The target is a GIY-YIG nuclease family protein from Cyanobacteriota, possibly a single domain of it, with the sequence: MTDDVEVQALAILDSLTNTPFEQCIPITRSFKNVTANASIYAVRHRELGLLYVGKTRYSRERFRDGHKAFLWSWLDHYDPEDVRLLLYPLDFIQLQTLSSSLEAIIIAAAKPPYNARYPARD

The starting binder is a nanobody (VHH) of 122 residues: QVQLVESGGGLVQAGGSLRLSCAASGRGFSLYSVGWFRQAPGKERDIVAAISGNAVYTYYADSVKGRFTISRDNAKNTVYLQMNSLKPEDTAVYYCNAQGLNLPPLTLIVSWGQGTQVTVSS

Backbone model:
């Protein structure tokens, strides 16, 4: 039997990769446009694809200052019109039991370039 | 899209048992994760137990582990909470909650039932 968490992770990765760029959320310096439940998220580039995968752990929480600073340490290299954010919201069972495993499997499978510099954060 | 109705609450003596039911109507119930939450007067609503749509994953709060069992019957669109060895501290309104994903753009669909009272007398 294929490990169920791996099946879920790969389905999430497919969604993070293949959702049309136009449906992803534009990014501002403050990330003010990001209001979501706890999620696995992706930073998408219009041409380059998946740049980074991370997670948010709290419902409706804005990105914390340190997290934003990390993202902007490399986001400043890109035209703002070419980068967007995609959130995959997690239900409470995924959040309570699976989120770290899901994130780890997705990162290992996709190997986004900015995750190699900064392994998954807790 | 999913409507939930709880039943099975009532008055029971300490040490007794109750079985709560959460009956769903609407499409795709087997795709939803379902949780039981409880709220005592003056307290916040807390998660008690949860089960994934395919029933592969379950979660229990420490306070109920070993005494409560969550299960689902997808043919009947129903999730159950078997509550054994009940204590006065279990007195609360019990709510079921279903969470699933909408189609793109991805949003978390959250449905709550109206609640069922459980009262455990000493």
């Amino acid at each position: 039997m294929t490990d169920d968490v791996e099946v879920q992770a790969l389905a999430i990765l497919d969604s993070l990769t293949n959702t049309p760029f136009e449906q992803c959320i534009p990014i501002t310096r403050s990330f003010k446009n990001v209001t979501a439940n706890a999620s696995i998220y992706a930073v998408r580039h219009r041409e380059l694809g998946l740049l980074y995968v991370g997670k948010t752990r709290y419902s409706r929480e804005r990105f914390r200052d340190g997290h934003k600073a990390f993202l902007w340490s490399w986001l400043d290299h890109y035209d703002p019109e070419d980068v967007r954010l995609l959130l995959y919201p997690l239900d409470f069972i995924q959040l309570q039991t699976l989120s770290s495993s899901l994130e780890a499997i997705i990162i290992a499978a996709a190997k986004p370039p900015y995750n190699a510099r900064y392994p998954a954060r807790d | 899209q999913v409507q939930l109705v709880e039943s099975g609450g009532g008055l029971v003596q300490a040490g007794g048992s109750l079985r709560l039911s959460c009956a769903a109507s609407g499409r795709g119930f087997s795709l939803y994760s379902v949780g039981w939450f409880r709220q005592a007067p003056g307290k916040e609503r807390d998660i008690v137990a949860a089960i994934s749509g395919n029933a592969v994953y379950t979660y229990y709060a420490d306070s109920v582990k070993g005494r409560f069992t969550i299960s689902r019957d997808n043919a009947k669109n129903t999730v159950y909470l078997q509550m054994n060895s009940l204590k006065p501290e279990d007195t609360a309104v019990y709510y079921c909650n279903a969470q699933g994903l909408n189609l793109p753009p991805l949003t978390l669909i959250v449905s709550w039932g109206q609640g069922t009272q459980v009262t455990v007398s000493s």

The site comprises a stretch of the target running from strand residues Y88 and P89, through loop residue D91, into a helix bearing F92, I93, Q96, T97 and L98, together with helical D4 and V5 near the N-terminus. Initially the binder's CDR3 lies along Y88 to F92, S33 of CDR1 hydrogen-bonds to D91, and CDR2 covers the helical surface. Residues are numbered sequentially along each chain, without an antibody numbering scheme.

All structures and effects on binding are computed, not measured, and reflect how a structure prediction model judges the interface. Each candidate carries mutations in the binder and is compared with the incumbent, the best design up to that point.

## Candidate 1: Y59->W and L101->T

Y59->W in CDR2 and L101->T in CDR3 are together expected to enhance affinity. T101 keeps the leucine's packing against target Y88 and P89 and adds a hydrogen bond to the P89 backbone, so a small polar side chain plausibly suits this strand. W59 retains the tyrosine's contact with target T97 but leaves Q96. Elsewhere, binder A50, V56 and L106 gain contacts with target I93, D4 and S15, respectively. Neither mutation can be credited alone, and both pass into the new incumbent.

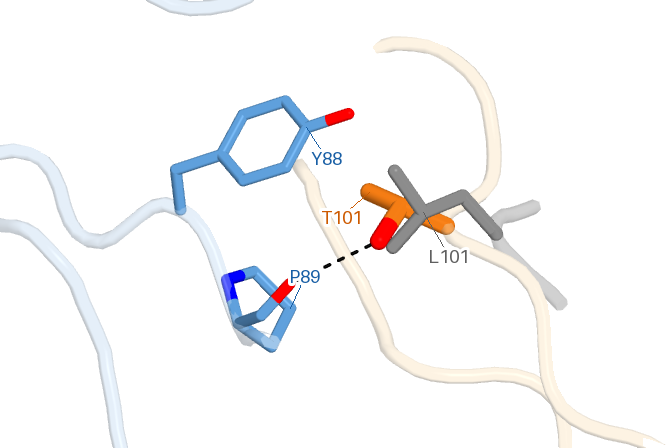
L101->T beside target Y88 and P89, with the old side chain in gray, the new one in orange and target residues in blue. Here and below, any dashes link polar atoms that lie close in one sampled model; the text counts only contacts that most of the models share.

## Candidate 2: V56->G and T101->L

With V56->G in CDR2 and the reversion T101->L, predicted binding is reduced. The model no longer places the nanobody with confidence. Glycine removes the side chain that rested on target D4 and may loosen the loop, while leucine lacks the hydroxyl to bond with the target's P89 backbone. Either loss could contribute, and the incumbent stands.

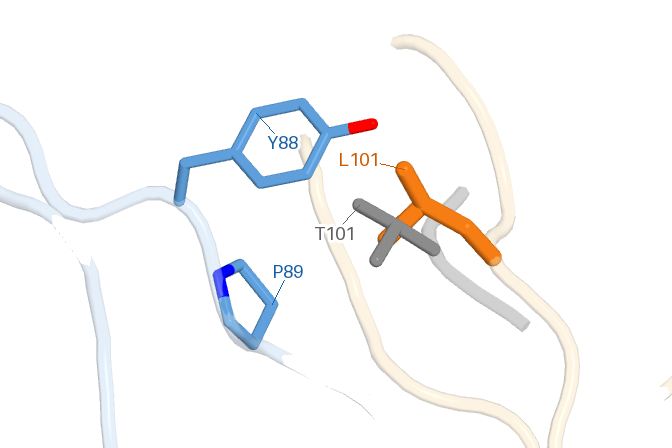
T101->L with target Y88 and P89.

## Candidate 3: S33->N and G35->I

The CDR1 pair S33->N and G35->I is predicted to impair binding, and no reliable pose emerges. In the incumbent, S33 hydrogen-bonds to target D91 and lies against F92, which G35 only grazes. Both replacements are larger and may crowd this part of the target. Neither is kept.

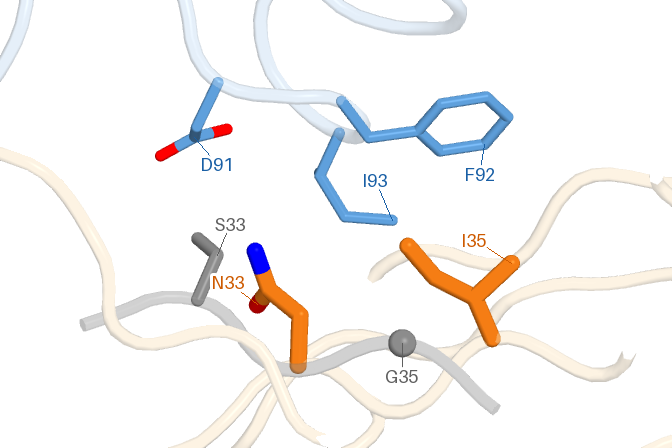
S33->N and G35->I near target D91, F92 and I93.

## Candidate 4: P105->S and L108->F

Carrying P105->S and L108->F in CDR3, this candidate is expected to be a stronger binder. F108 preserves the leucine's contacts with target P89 and D91 and extends to N37 and L90, suggesting that a flat ring covers these loops more fully. P105 only brushed target Q23, and S105 has no persistent partner, although removing a proline could alter the loop's shape. Binder L106 loses its contact with target S15. Both mutations join the incumbent, their separate contributions unresolved.

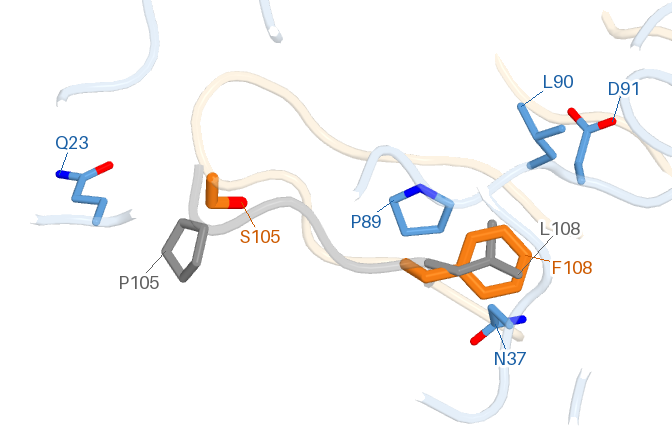
L108->F and P105->S with target Q23, N37, P89, L90 and D91.

## Candidate 5: G100->L

The single CDR3 mutation G100->L is predicted to improve binding. Neither residue holds a steady contact with the target, so the effect is presumably indirect, perhaps through a less flexible loop. Binder Y57 gains packing on target I93 while S33 loses its hydrogen bond to D91, an exchange that does not clearly explain the result. L100 is carried forward.

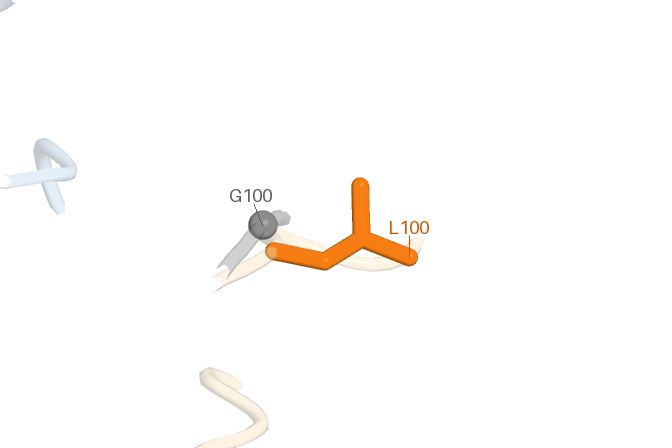
G100->L, with no target residue close enough to be drawn.

## Candidate 6: I51->Q and Y57->P

Combining I51->Q and Y57->P in CDR2 is expected to reduce affinity sharply. The pose becomes uncertain. I51 has only marginal contact with target I93, whereas Y57 packs against D4, I93 and L98 and hydrogen-bonds to the V5 backbone. Proline cannot span those helices and constrains the binder's backbone, though glutamine may also disturb the base of the loop. The incumbent is retained.

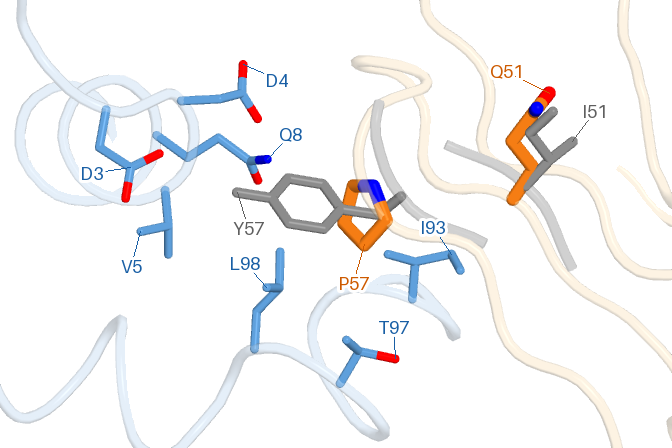
Y57->P and I51->Q, laid onto the earlier design's pose, with target D4, V5, I93, L98 and their neighbors.

## Candidate 7: W59->Y and T101->L

The double reversion W59->Y and T101->L scores below the incumbent. W59, which by now rests on target F92, gives way to a tyrosine lying on Q96 and T97. L101 still packs against target Y88 and P89 but loses the backbone hydrogen bond. Binder S33 trades packing on target D91 for a hydrogen bond, apparently without compensating. The comparison supports W59 and T101 as a pair, and both remain.

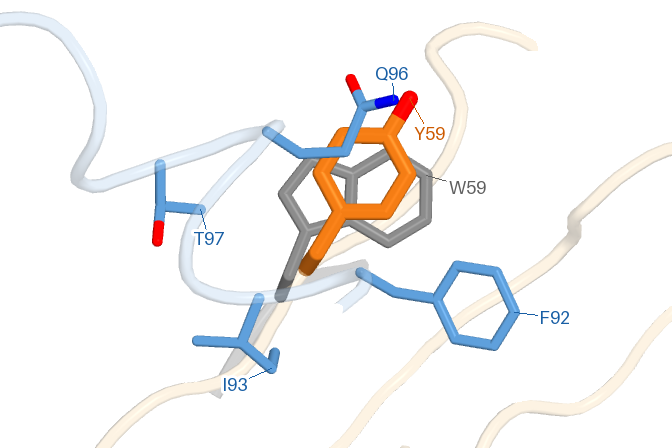
W59->Y among target F92, I93, Q96 and T97.

## Candidate 8: S33->Y and T58->L

Predicted binding is greatly reduced by S33->Y in CDR1 with T58->L in CDR2, and the complex cannot be modelled confidently. S33 sits directly against target D91, where an aromatic ring probably lacks room. T58 is peripheral, just reaching target I93, but its replacement may share the blame. Both mutations are dropped.

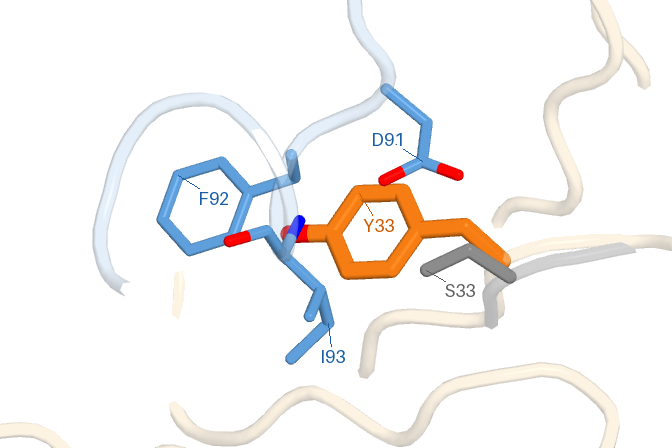
S33->Y, laid onto the earlier design's pose, beside target D91, F92 and I93.

## Candidate 9: L103->I

L103->I in CDR3 gives what is expected to be a weaker binder. Leucine merely skims target S15 and Y88, whereas isoleucine packs on Y88. The contacts therefore do not account for the decline, and closer packing is no guarantee of a better prediction. L103 stays.

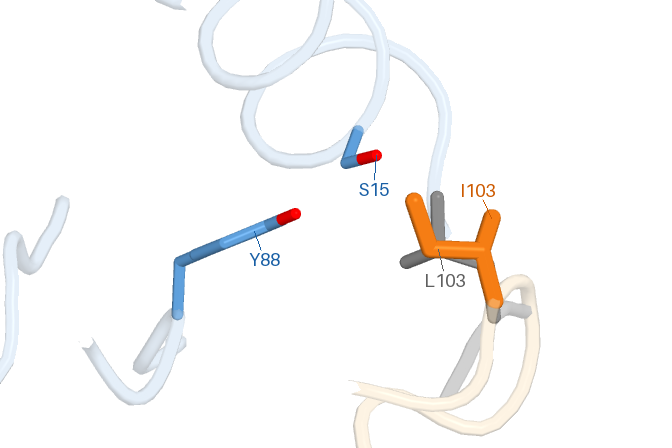
L103->I near target S15 and Y88.

## Candidate 10: Y57->I and L103->F

Y57->I in CDR2 and L103->F in CDR3 are predicted to impair binding severely, leaving no dependable pose. Isoleucine is hydrophobic but lacks both the tyrosine's reach across target D4, I93 and L98 and its capacity to bond with the V5 backbone. Phenylalanine also adds bulk beside target S15 and Y88, so the cause is not isolated. The incumbent is unchanged.

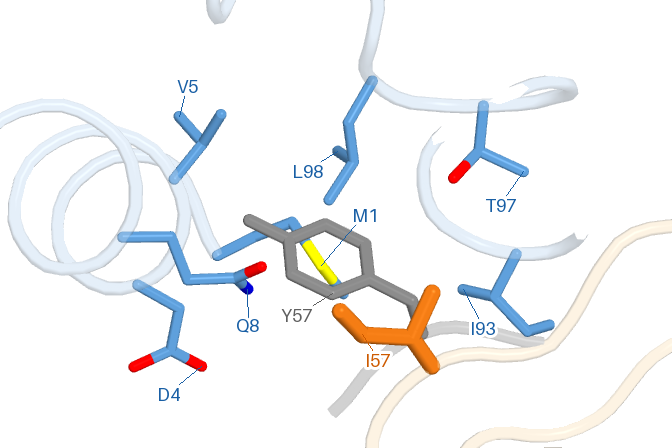
Y57->I with target D4, V5, I93, L98 and surrounding residues.

## Candidate 11: Y57->R and L106->H

The candidate with Y57->R in CDR2 and L106->H in CDR3 scores far below the incumbent. Its placement on the target is unresolved. Arginine might in principle pair with target D4, but it would bring charge to nonpolar I93 and L98. Histidine likewise puts a polar ring where L106 packed against target strand residues L86 and Y88. Both changes plausibly spoil hydrophobic contacts, and neither is adopted.

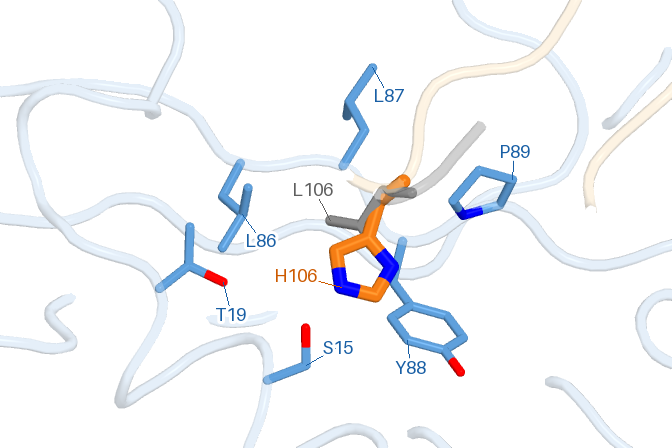
L106->H facing target L86, Y88 and nearby residues.

## Candidate 12: A50->K and S52->E

A large drop in affinity is expected from A50->K and S52->E in CDR2. The model finds no convincing arrangement for the complex. A50 fits against target F92 and I93, and S52 against I93, so long charged side chains would probably be crowded and poorly solvated here. Glutamate may also be repelled by target D4. The incumbent keeps its small residues.

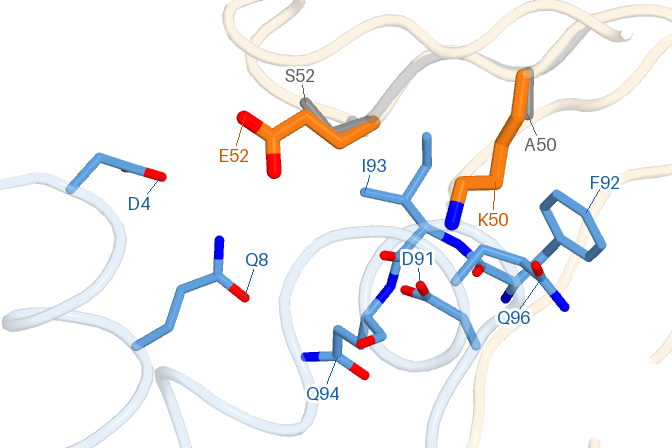
A50->K and S52->E, laid onto the earlier design's pose, with target D4, F92, I93 and their neighbors.

## Candidate 13: S33->T and I51->V

Predicted binding is improved with S33->T in CDR1 and I51->V in CDR2. Where serine only packed on target D91, threonine also hydrogen-bonds to it and reaches I93. A hydroxyl with an adjacent methyl seems well matched to an acid beside a hydrophobic residue. V51, like the isoleucine, scarcely meets target I93. The visible change is thus at position 33, although valine may contribute, and both enter the incumbent.

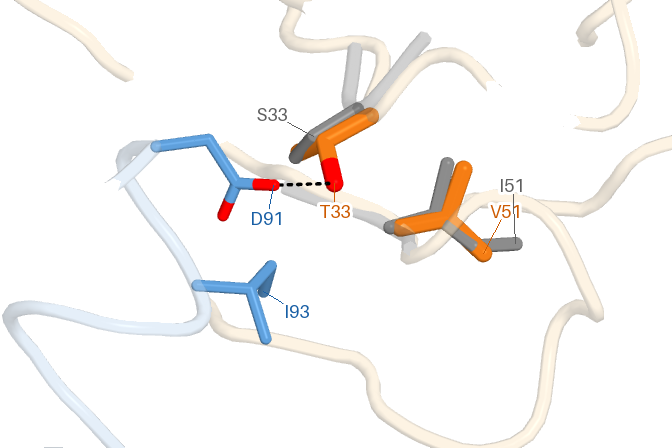
S33->T and I51->V beside target D91 and I93.

## Candidate 14: T33->V

On its own, T33->V in CDR1 is expected to reduce affinity. Valine is similar in shape and still packs against target D91 and I93, but cannot hydrogen-bond to D91. Binder T101 also loses its packing and hydrogen bond at target P89, and V56 leaves D4. New packing by binder S52, Q99 and L103, on target I93, D91 and Y88 respectively, does not appear to offset this. The hydroxyl probably helps position the wider interface, and T33 is retained.

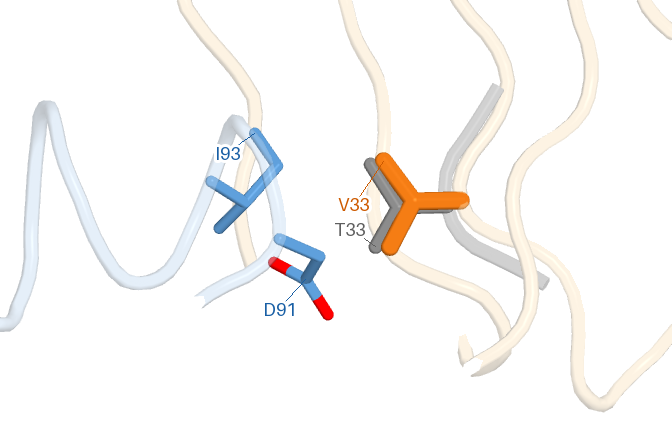
T33->V against target D91 and I93.

## Candidate 15: L103->V

After L103->V in CDR3, predicted binding is essentially unchanged. Valine, like leucine, makes only glancing contact with target S15 and Y88. Since valine and isoleucine both branch at the beta carbon, branching alone cannot explain the decline with L103->I. The incumbent keeps its leucine.

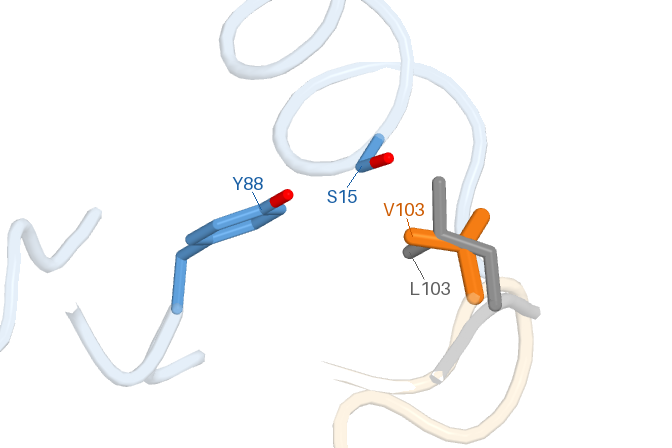
L103->V near target S15 and Y88.

## Candidate 16: S52->D and Y57->H

With S52->D and Y57->H in CDR2, the nanobody is expected to be a much weaker binder. D52 packs on target I93, which serine now hardly reaches, but brings a negative charge close to D4. H57 retains contact with target I93 and L98 and replaces the tyrosine's packing on D4 with a hydrogen bond. Binder A50 loses target F92, while L103 gains Y88. Charge repulsion and the smaller ring may both outweigh the new contacts, and the candidate is set aside.

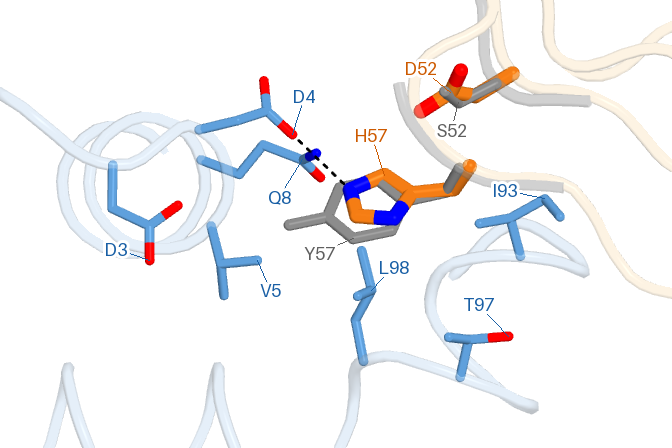
Y57->H and S52->D with target D4, I93, L98 and adjacent residues.

## Candidate 17: T33->N and F108->W

T33->N in CDR1 with F108->W in CDR3 scores well below the incumbent and yields no trustworthy pose. Asparagine can form hydrogen bonds but may not reproduce threonine's compact fit against target D91 and I93. Tryptophan may be too large for the surface formed by target N37, P89, L90 and D91. Both residues border D91, and their effects cannot be separated. Neither is carried forward.

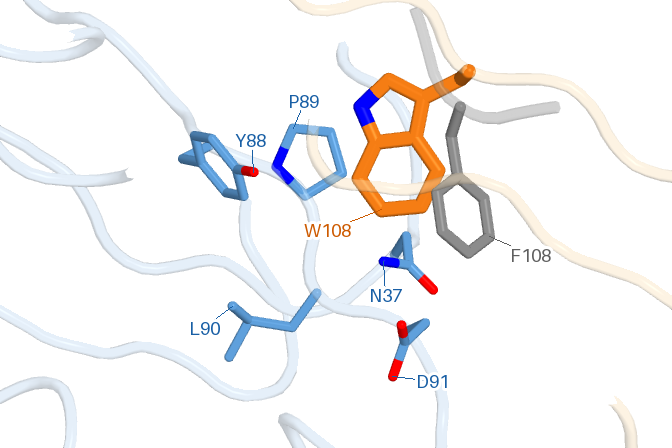
F108->W, laid onto the earlier design's pose, with target N37, Y88, P89, L90 and D91.

## Candidate 18: N54->R and Y57->W

The CDR2 mutations N54->R and Y57->W are predicted to impair binding markedly. N54 hydrogen-bonded to target D4, whereas R54 packs on D3 and bonds to it through the binder's backbone. W57 keeps target I93 and L98 and adds T97, but also moves from D4 to D3, bonding to its backbone. Binder S52, G53 and A55 form further hydrogen bonds to D3, while V56 loses D4 and A50 loses F92. The loop appears to engage the target's N-terminus in a less favorable way despite the added bonds. The incumbent holds.

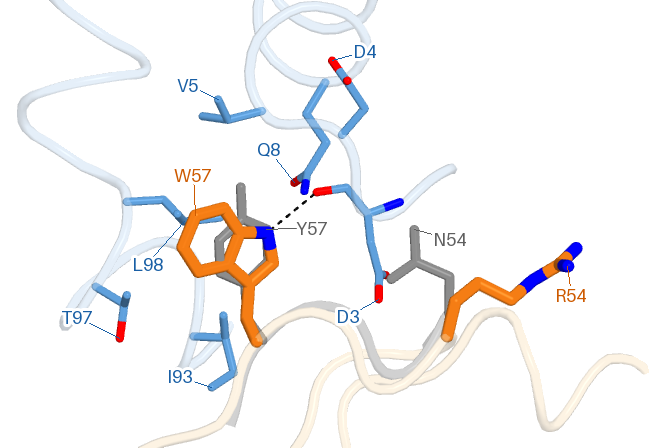
Y57->W and N54->R with target D3, D4, I93, T97, L98 and their neighbors.

## The resulting design and the target's preferences

Candidate 13 is the best design overall, with a confidently modelled interface and predicted binding far above that of the starting nanobody. It carries S33->T, I51->V, Y59->W, G100->L, L101->T, P105->S and L108->F.

Its sequence is: QVQLVESGGGLVQAGGSLRLSCAASGRGFSLYTVGWFRQAPGKERDIVAAVSGNAVYTWYADSVKGRFTISRDNAKNTVYLQMNSLKPEDTAVYYCNAQLTNLPSLTFIVSWGQGTQVTVSS

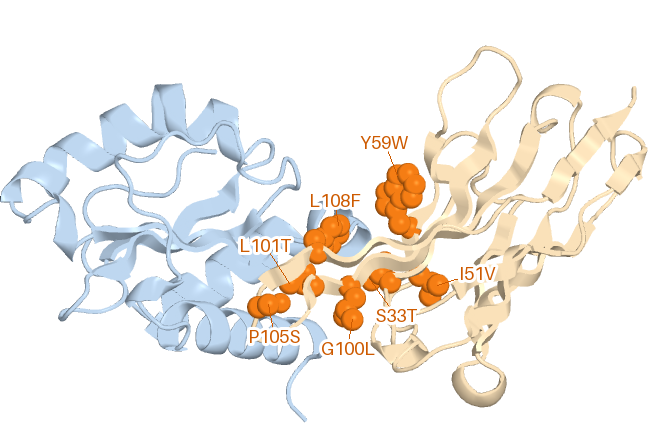
The whole final complex, with the target in pale blue, the binder in pale orange and the side chains that differ from the start as orange spheres.

The predictions favor nonpolar coverage of target F92 and I93, supplied by binder I47, A50 and W59, with Q99 bonding to the F92 backbone. At binder positions 33 and 101 they favor threonine, which combines close packing with a hydrogen bond to target D91 or the P89 backbone. Along the target strand and adjoining loops, they favor hydrophobic L106 against L86 and Y88, and aromatic F108 across N37 and P89 to D91. Leucine is preferred to glycine at binder position 100, apparently indirectly, and position 103 accepts leucine or valine better than isoleucine.

At the helices, the favored arrangement has binder Y57 bridging target D4, I93 and L98, with N54 and V56 also engaging D4. Every candidate replacing Y57 fares much worse in the predictions, although each carries a second mutation. With the same caveat about paired changes, the predictions argue against side chains larger than threonine at position 33, tryptophan at 108, a polar ring at 106, and charged residues at 50 and 52, particularly an acid near target D4.